Tuning a nanobody against a DUF2835 protein

A lone tryptophan sits on a strand of our target, a DUF2835 domain-containing protein from Gammaproteobacteria. A 122-residue nanobody is modelled against the surface around it, and here we follow that binder through a series of mutants, each made from the best design so far and compared with it. All the structures and binding effects are computed predictions, and none has been measured.

The target sequence: MIFHFSLSIDYQTFLHHYHGQARQILVWSEEGKRLSLPAARFRTFLLHNGVNGRFRLEINAQNSIVSLQRC

The starting nanobody: QVQLQESGGGLVQAGGSLRLSCAASGSNLSRAVFGWYRQAPGKEREFVATIQSNGLTSYADSVKGRFTISRDNAKNTVYLQMNSLKPEDTAVYYCAVFPSLFAPSGDDAEYWGQGTQVTVSS

Structure prediction before any mutation:
Amino acid sequence: MIFHFSLSIDYQTFLHHYHGQARQILVWSEEGKRLSLPAARFRTFLLHNGVNGRFRLEINAQNSIVSLQRC
Amino acid sequence: QVQLQESGGGLVQAGGSLRLSCAASGSNLSRAVFGWYRQAPGKEREFVATIQSNGLTSYADSVKGRFTISRDNAKNTVYLQMNSLKPEDTAVYYCAVFPSLFAPSGDDAEYWGQGTQVTVSS
């Protein structure tokens, strides 16, 4: 299953919630689903202005993340 | 805790417009995400639109360009302007509040209204 969603999270807010705890980020996909994703999966997208952009998510039948890409 | 009251639903012809409102009461909604969902008979409840406290909006593909979500933070009220309505938009529309974008939080609860019916005739 493939989903698209957008995020806009400033740098300090992301670090505050990421640091020291396993946190989930709520996202609302363009396909009509709300998803809860590990904040850690977004660390590679963290820039000085935060985590921003549109993302493509692929999950398998067991709801495991197959891929997460900025698009 | 949060209480939600939707209004603005009704019967409208295809191509018409409706404006839904949702008034929220409760404390500490300044960081909350507000959203609209809908559920048609025999289908799963689906996301329509959200608006974050920083103004970021998200829309389902099925409504992009036709629906606009907005919020009035002073009144704790969220609106859904629905234009160019189609019969497939017929559903019960629910207002939702998510106190935080991140979970688990100090408040993991999500809050839902009772829903307002929107019927679009062909």
């Amino acid at each position: 299953m493939i989903f698209h969603f957008s995020l806009s999270i400033d740098y300090q807010t992301f670090l505050h919630h990421y640091h020291g705890q396993a946190r989930q980020i709520l996202v609302w996909s363009e396909e009509g689903k709300r998803l809860s994703l590990p904040a850690a999966r977004f660390r590679t997208f963290l820039l000085h202005n935060g985590v921003n952009g549109r993302f493509r998510l692929e999950i398998n039948a067991q709801n495991s993340i197959v891929s997460l890409q900025r698009c | 805790q949060v209480q939600l009251q939707e209004s603005g639903g009704g019967l409208v012809q295809a191509g018409g417009s409706l404006r839904l409102s949702c008034a929220a009461s409760g404390s500490n909604l300044s960081r909350a995400v507000f959203g609209w969902y809908r559920q048609a008979p025999g289908k799963e409840r689906e996301f329509v639109a959200t608006i974050q406290s920083n103004g970021l909006t998200s829309y389902a593909d099925s409504v992009k360009g036709r629906f606009t979500i907005s919020r009035d933070n002073a009144k704790n009220t969220v609106y859904l302007q629905m234009n160019s309505l189609k019969p497939e938009d017929t559903a019960v529309y629910y207002c939702a509040v998510f106190p935080s974008l991140f979970a688990p939080s100090g408040d993991d609860a999500e809050y839902w209204g009772q829903g307002t019916q929107v019927t679009v005739s062909s």

Residues are numbered sequentially along each chain, with no antibody numbering scheme. At the start, the target's tryptophan, W28, is surrounded by the binder's V33, F47, T50, F98 and L101, and shares a hydrogen bond with binder Y37. That cluster draws on the nanobody's framework and on all three binding loops, CDR1, CDR2 and CDR3.

Does T50D compromise binding? Result: Yes, predicted binding is badly compromised. The threonine, in the binder's CDR2, rests against target W28, and with aspartate there the nanobody has no reliable placement on the target. A likely reason is that a charged carboxylate is costly to pull out of water and tuck beside a largely nonpolar ring. T50 stays.

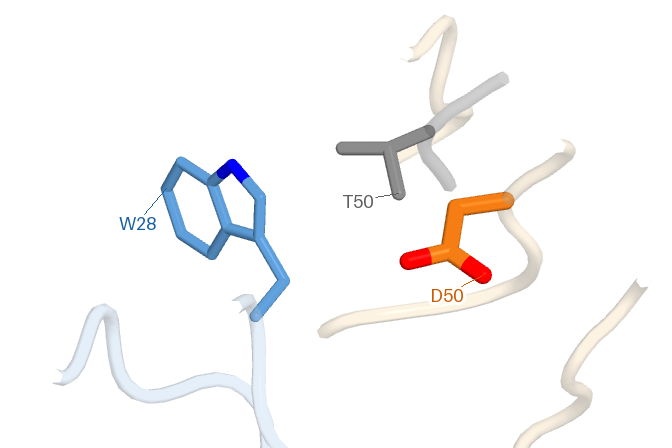
T50D beside target W28, with the old side chain in gray, the new one in orange and target residues in blue. These views use one predicted model apiece and draw its polar contacts as dashes; the text counts only contacts that most of the models share.

What's the binding verdict on F98G? Result: Unfavorable, with far weaker predicted binding. This CDR3 phenylalanine lies against the target's L26, W28 and R34. Glycine has no side chain to fill that space, and the mutant yields no trustworthy complex. Lost packing and a floppier loop could both contribute, and F98 is kept.

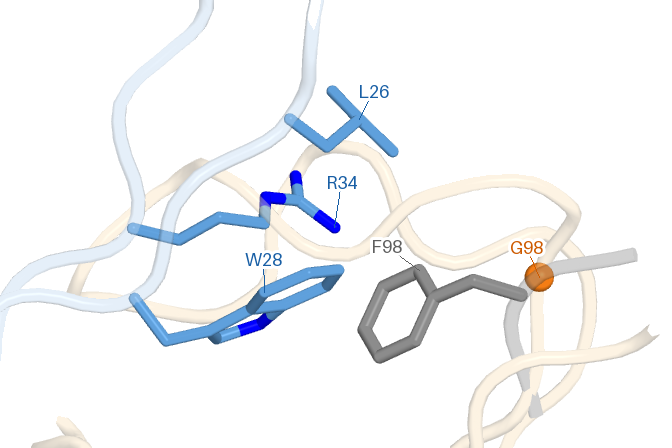
F98G laid onto the earlier design's pose, with target L26, W28 and R34.

Is there any binding penalty from F102G? Result: Yes, a large predicted penalty. Farther along CDR3, F102 meets the target's I9, T13, H17 and I25, where helix and strands come together. Without the ring, the binding position becomes uncertain, which suggests that it anchors the loop on this partly hydrophobic patch. The starting design stands.

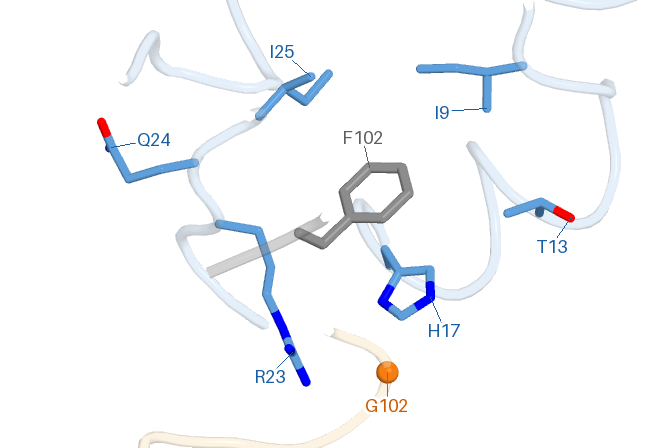
F102G laid onto the earlier design's pose, with target residues including I9, T13, H17 and I25.

Does P104Y make the nanobody bind the target better? Result: Yes, predicted binding goes up. The CDR3 proline only grazes target A22, whereas tyrosine lies along the target's G20, Q21 and A22 and forms a hydrogen bond with H17. Nearby, binder F102 trades its contact with target T13 for one with F14. A broad ring with a polar tip seems well suited to this spot, since it can cover the target's loop while reaching back to the helix. P104Y is carried forward.

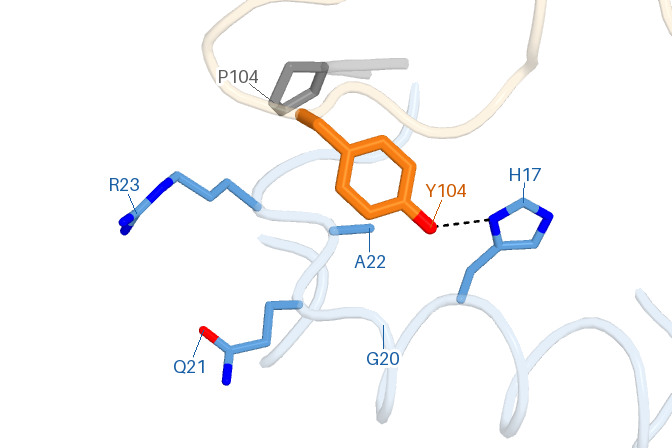
P104Y with target H17, G20, Q21, A22 and R23.

Is the E110W mutant worse at binding than the best design so far? Result: Yes, it is predicted to be far worse. E110, in the binder's CDR3, forms a salt bridge with target R34, pairing a negative charge with a positive one. Tryptophan removes that charge and adds considerable bulk, and no dependable complex emerges. Either change could be responsible, and the glutamate remains.

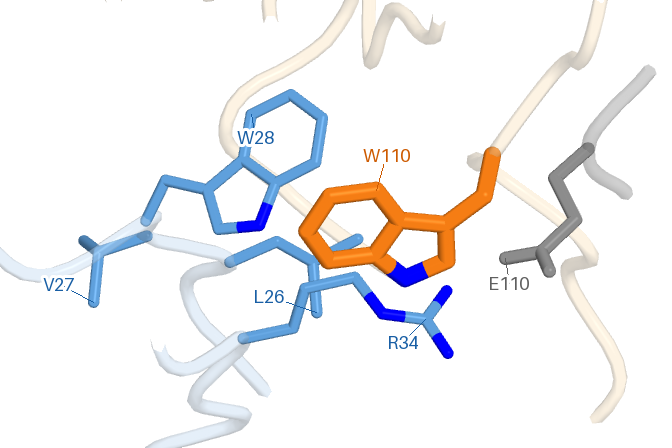
E110W with target L26, V27, W28 and R34.

Does F98L help or hurt? Result: It hurts predicted binding a great deal. Leucine keeps this CDR3 position in contact with target L26 and W28 but misses R34, and the nanobody shifts on the target. In the binder's framework, Y37 gives up its hydrogen bond to target W28 and instead leans on W28 and G32. Binder F47 moves from target W28 to E30, and binder D61 loses its backbone hydrogen bond with E30. Taken with F98G, this suggests that the site needs the reach and flat face of the ring as well as its oily character. F98 stays.

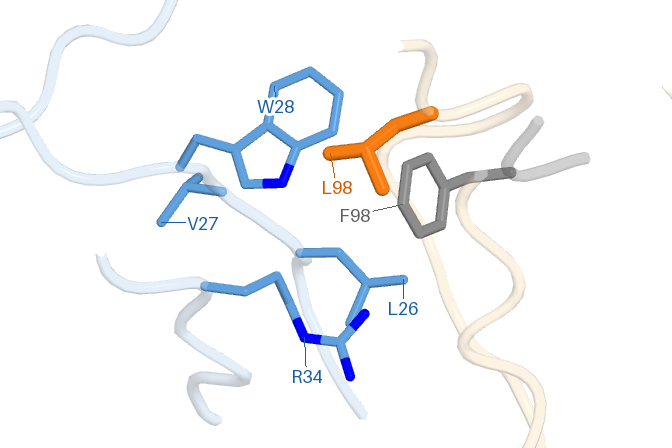
F98L with target L26, V27, W28 and R34.

Does L101R compromise binding? Result: Yes, severely, according to the prediction. The CDR3 leucine nestles against target I9 and W28, while its backbone forms a hydrogen bond with that of target L26. The arginine mutant finds no convincing fit, probably because a long, charged side chain is unwelcome between those nonpolar neighbors. The mutation is dropped.

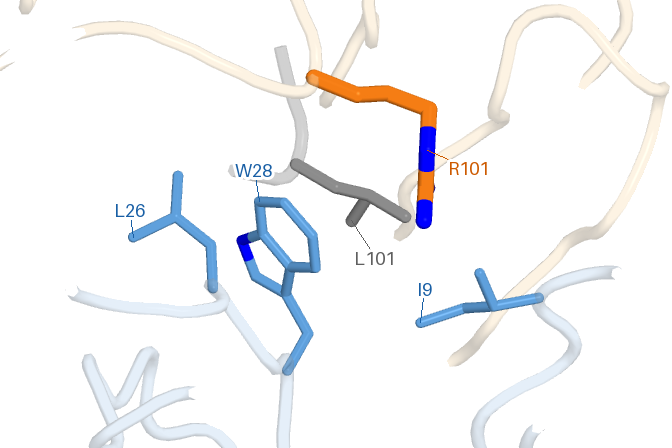
L101R laid onto the earlier design's pose, with target I9, L26 and W28.

What's the verdict on T50I? Result: Indifferent, with no real change in predicted binding. Isoleucine sits against target W28 as threonine does, and elsewhere in CDR2, binder N54 gains a hydrogen bond to target S8. Threonine and isoleucine are both uncharged and branch close to the backbone, which may be why they work where aspartate does not. With no clear gain, T50 is retained.

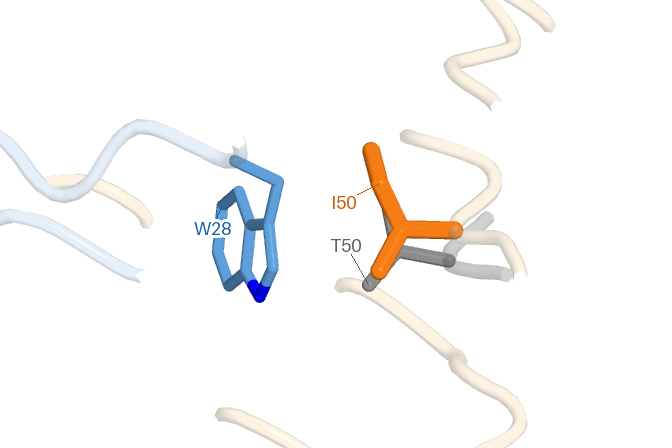
T50I beside target W28.

Is there any binding penalty from Y104V? Result: Yes, the prediction shows a penalty. Valine at this CDR3 position still touches target Q21, but it loses the tyrosine's contacts with G20 and A22 and its hydrogen bond to H17. It appears too short to cover the patch, and it has no polar tip. Y104 is kept.

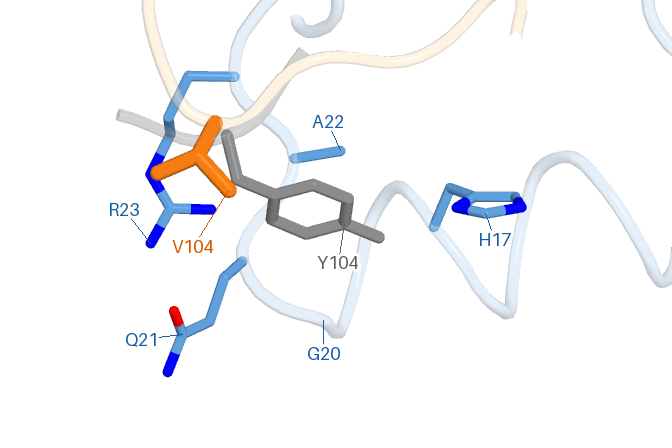
Y104V with target H17, G20, Q21, A22 and R23.

Does Y104Q make the nanobody bind better? Result: No, it is expected to bind worse. Glutamine can form hydrogen bonds, yet here it misses the one tyrosine makes to target H17 and only brushes the target's Q21, A22 and R23. A flexible polar chain seems a poor substitute for a rigid ring lying along the surface, and the tyrosine stays.

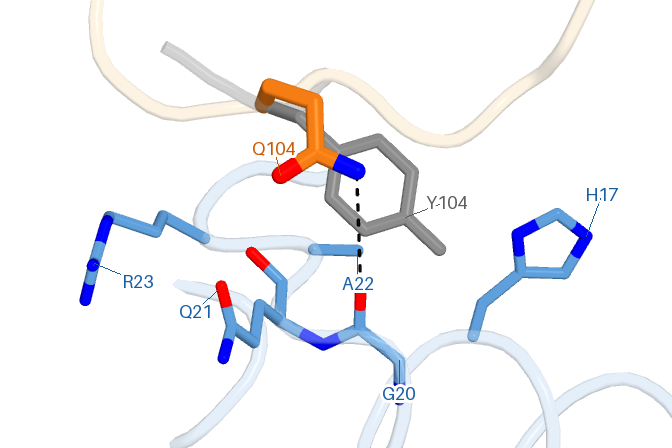
Y104Q with target H17, G20, Q21, A22 and R23.

Is the Y104K mutant worse at binding than the best design so far? Result: Yes, its computed binding is worse. Lysine makes only glancing contact with target G20, Q21 and R23, and the bond to H17 is gone. A positive charge near target R23 may not help, but the uncharged replacements also fall short. The simpler inference is that all of them lack tyrosine's combination of packing and hydrogen bonding. Y104 remains.

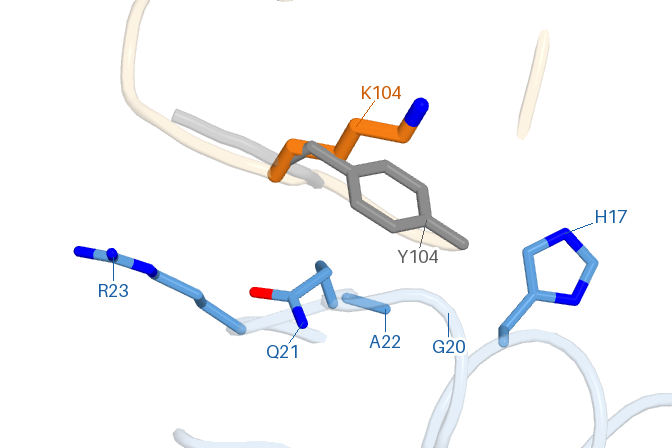
Y104K with target H17, G20, Q21, A22 and R23.

Does S105T help or hurt? Result: Neither, as predicted binding is about the same. This CDR3 serine only skims target R23, and threonine makes no consistent contact with the target. The hydrogen bond between binder N54 and target S8 appears here too, again without a clear benefit. Position 105 seems to have little to lose in this design, and S105 is left in place.

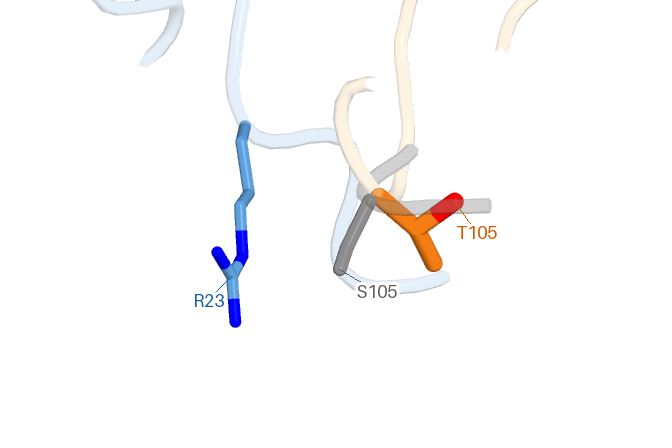
S105T beside target R23.

Does F102G compromise binding now that the binder carries Y104? Result: Yes, predicted binding again falls sharply. In this design, F102 contacts the target's I9, F14, H17, A22 and I25, and glycine once more leaves the complex poorly defined. Although binder Y104 also touches target H17 and A22, it apparently cannot cover for the missing ring. F102 stays.

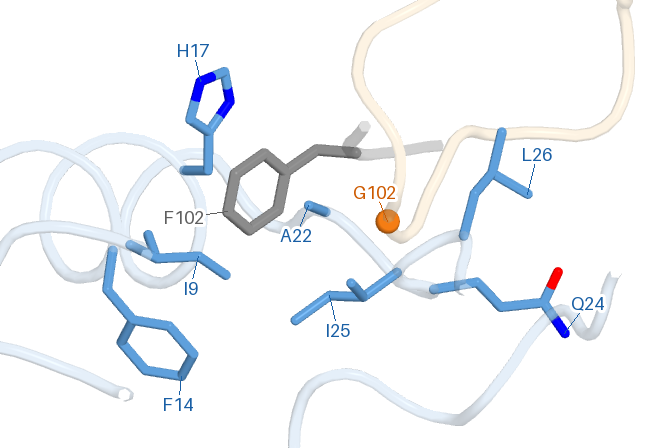
F102G laid onto the earlier design's pose, with target residues including I9, F14, H17, A22 and I25.

What's the binding verdict on E110D? Result: Unfavorable, with weaker modelled binding. Aspartate keeps the salt bridge from CDR3 to target R34, so the contacts alone don't explain the loss. Its side chain is one carbon shorter and might reach the arginine with poorer geometry. E110 is retained.

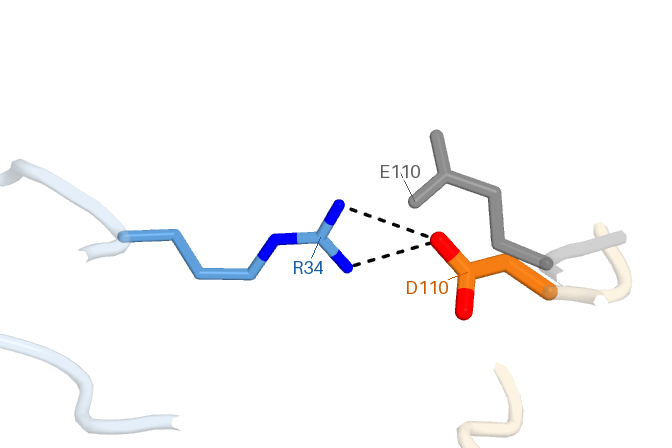
E110D beside target R34.

Is there any binding penalty from L101F? Result: Yes, a heavy one in the prediction. Phenylalanine is hydrophobic, like the CDR3 leucine that fits against target I9 and W28, yet the mutant has no credible bound arrangement. Arginine and phenylalanine are both larger than leucine, so limited room could explain both results. Crowding might also disturb the backbone hydrogen bond to target L26. L101 is kept.

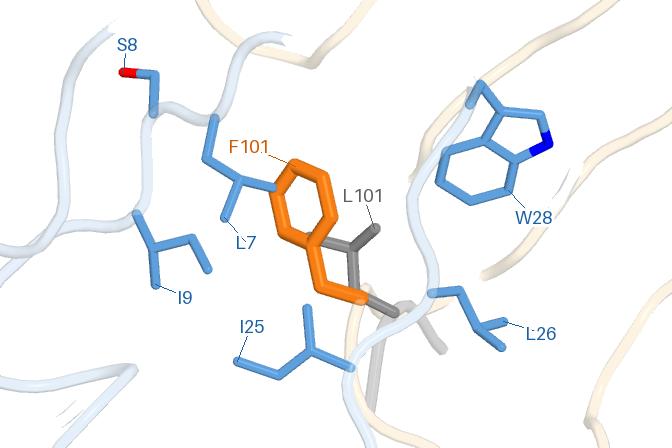
L101F with target residues including I9, I25, L26 and W28.

Does E110R make the nanobody bind better? Result: No, it is predicted to bind far worse. The mutation replaces the acidic partner of target R34 with another arginine, and the nanobody can no longer be placed with confidence. Repulsion is plausible, though E110W suggests that losing the salt bridge or adding bulk may be damaging enough. The glutamate stays.

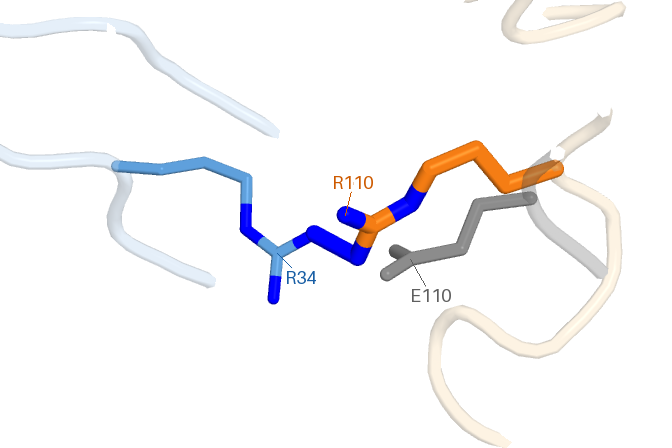
E110R beside target R34.

Is the S58N mutant worse at binding than the best design so far? Result: No, it is predicted to be better. The CDR2 serine has no lasting contact with the target, whereas asparagine rests against target S6 and forms a hydrogen bond with its backbone. Its neighbors join in: binder Q52 bonds to the backbone of target S8, binder N54 also bonds to S8, and binder L56 gains contact with target S6. Meanwhile, binder Y104 loses its contact with target G20. The longer amide side chain plausibly reaches a backbone group that serine cannot, helping CDR2 settle along this strand. S58N is carried forward.

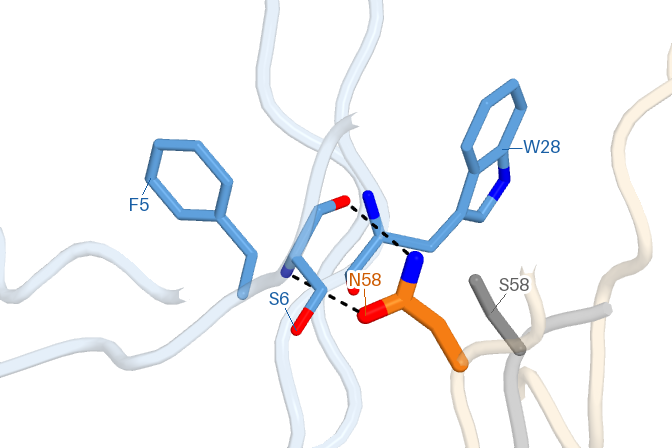
S58N with target F5, S6 and W28.

The best design overall is S58N/P104Y. Its predicted binding is far better than that of the starting nanobody, and its interface is modelled with moderate confidence.

The final sequence: QVQLQESGGGLVQAGGSLRLSCAASGSNLSRAVFGWYRQAPGKEREFVATIQSNGLTNYADSVKGRFTISRDNAKNTVYLQMNSLKPEDTAVYYCAVFPSLFAYSGDDAEYWGQGTQVTVSS

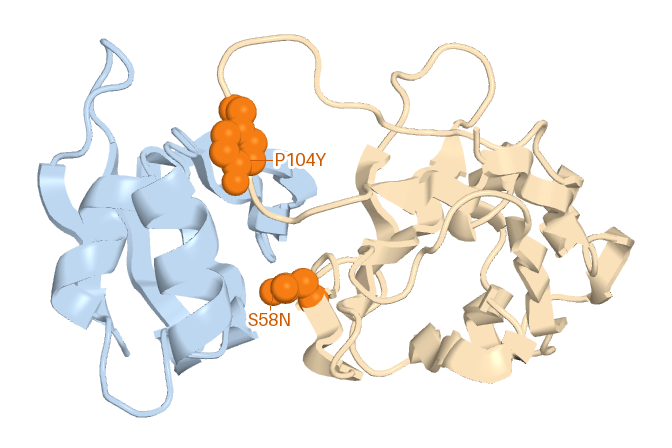
The whole final complex, with the target in pale blue, the binder in pale orange and the side chains changed by S58N/P104Y as orange spheres.

So what does this target want from a binder? Around its W28, the predictions favor a closely fitted, uncharged cluster. That means phenylalanine at binder position 98, leucine at 101, and threonine or isoleucine at 50. They also favor phenylalanine at binder position 102, against the target's I9, F14, H17 and I25, and an acid at binder position 110 opposite target R34, with glutamate ahead of aspartate.

Beyond those contacts, the predicted gains come from side chains that add both packing and a hydrogen bond where there is little contact to begin with. Tyrosine at binder position 104 does this with target H17 and the adjoining loop, and asparagine at binder position 58 does it with target S6. The binder changes that the predictions argue against are a negative charge at 50, a smaller residue in place of the ring at 98 or 102, a larger side chain at 101, a short or flexible replacement for the tyrosine at 104, and loss of the acid at 110.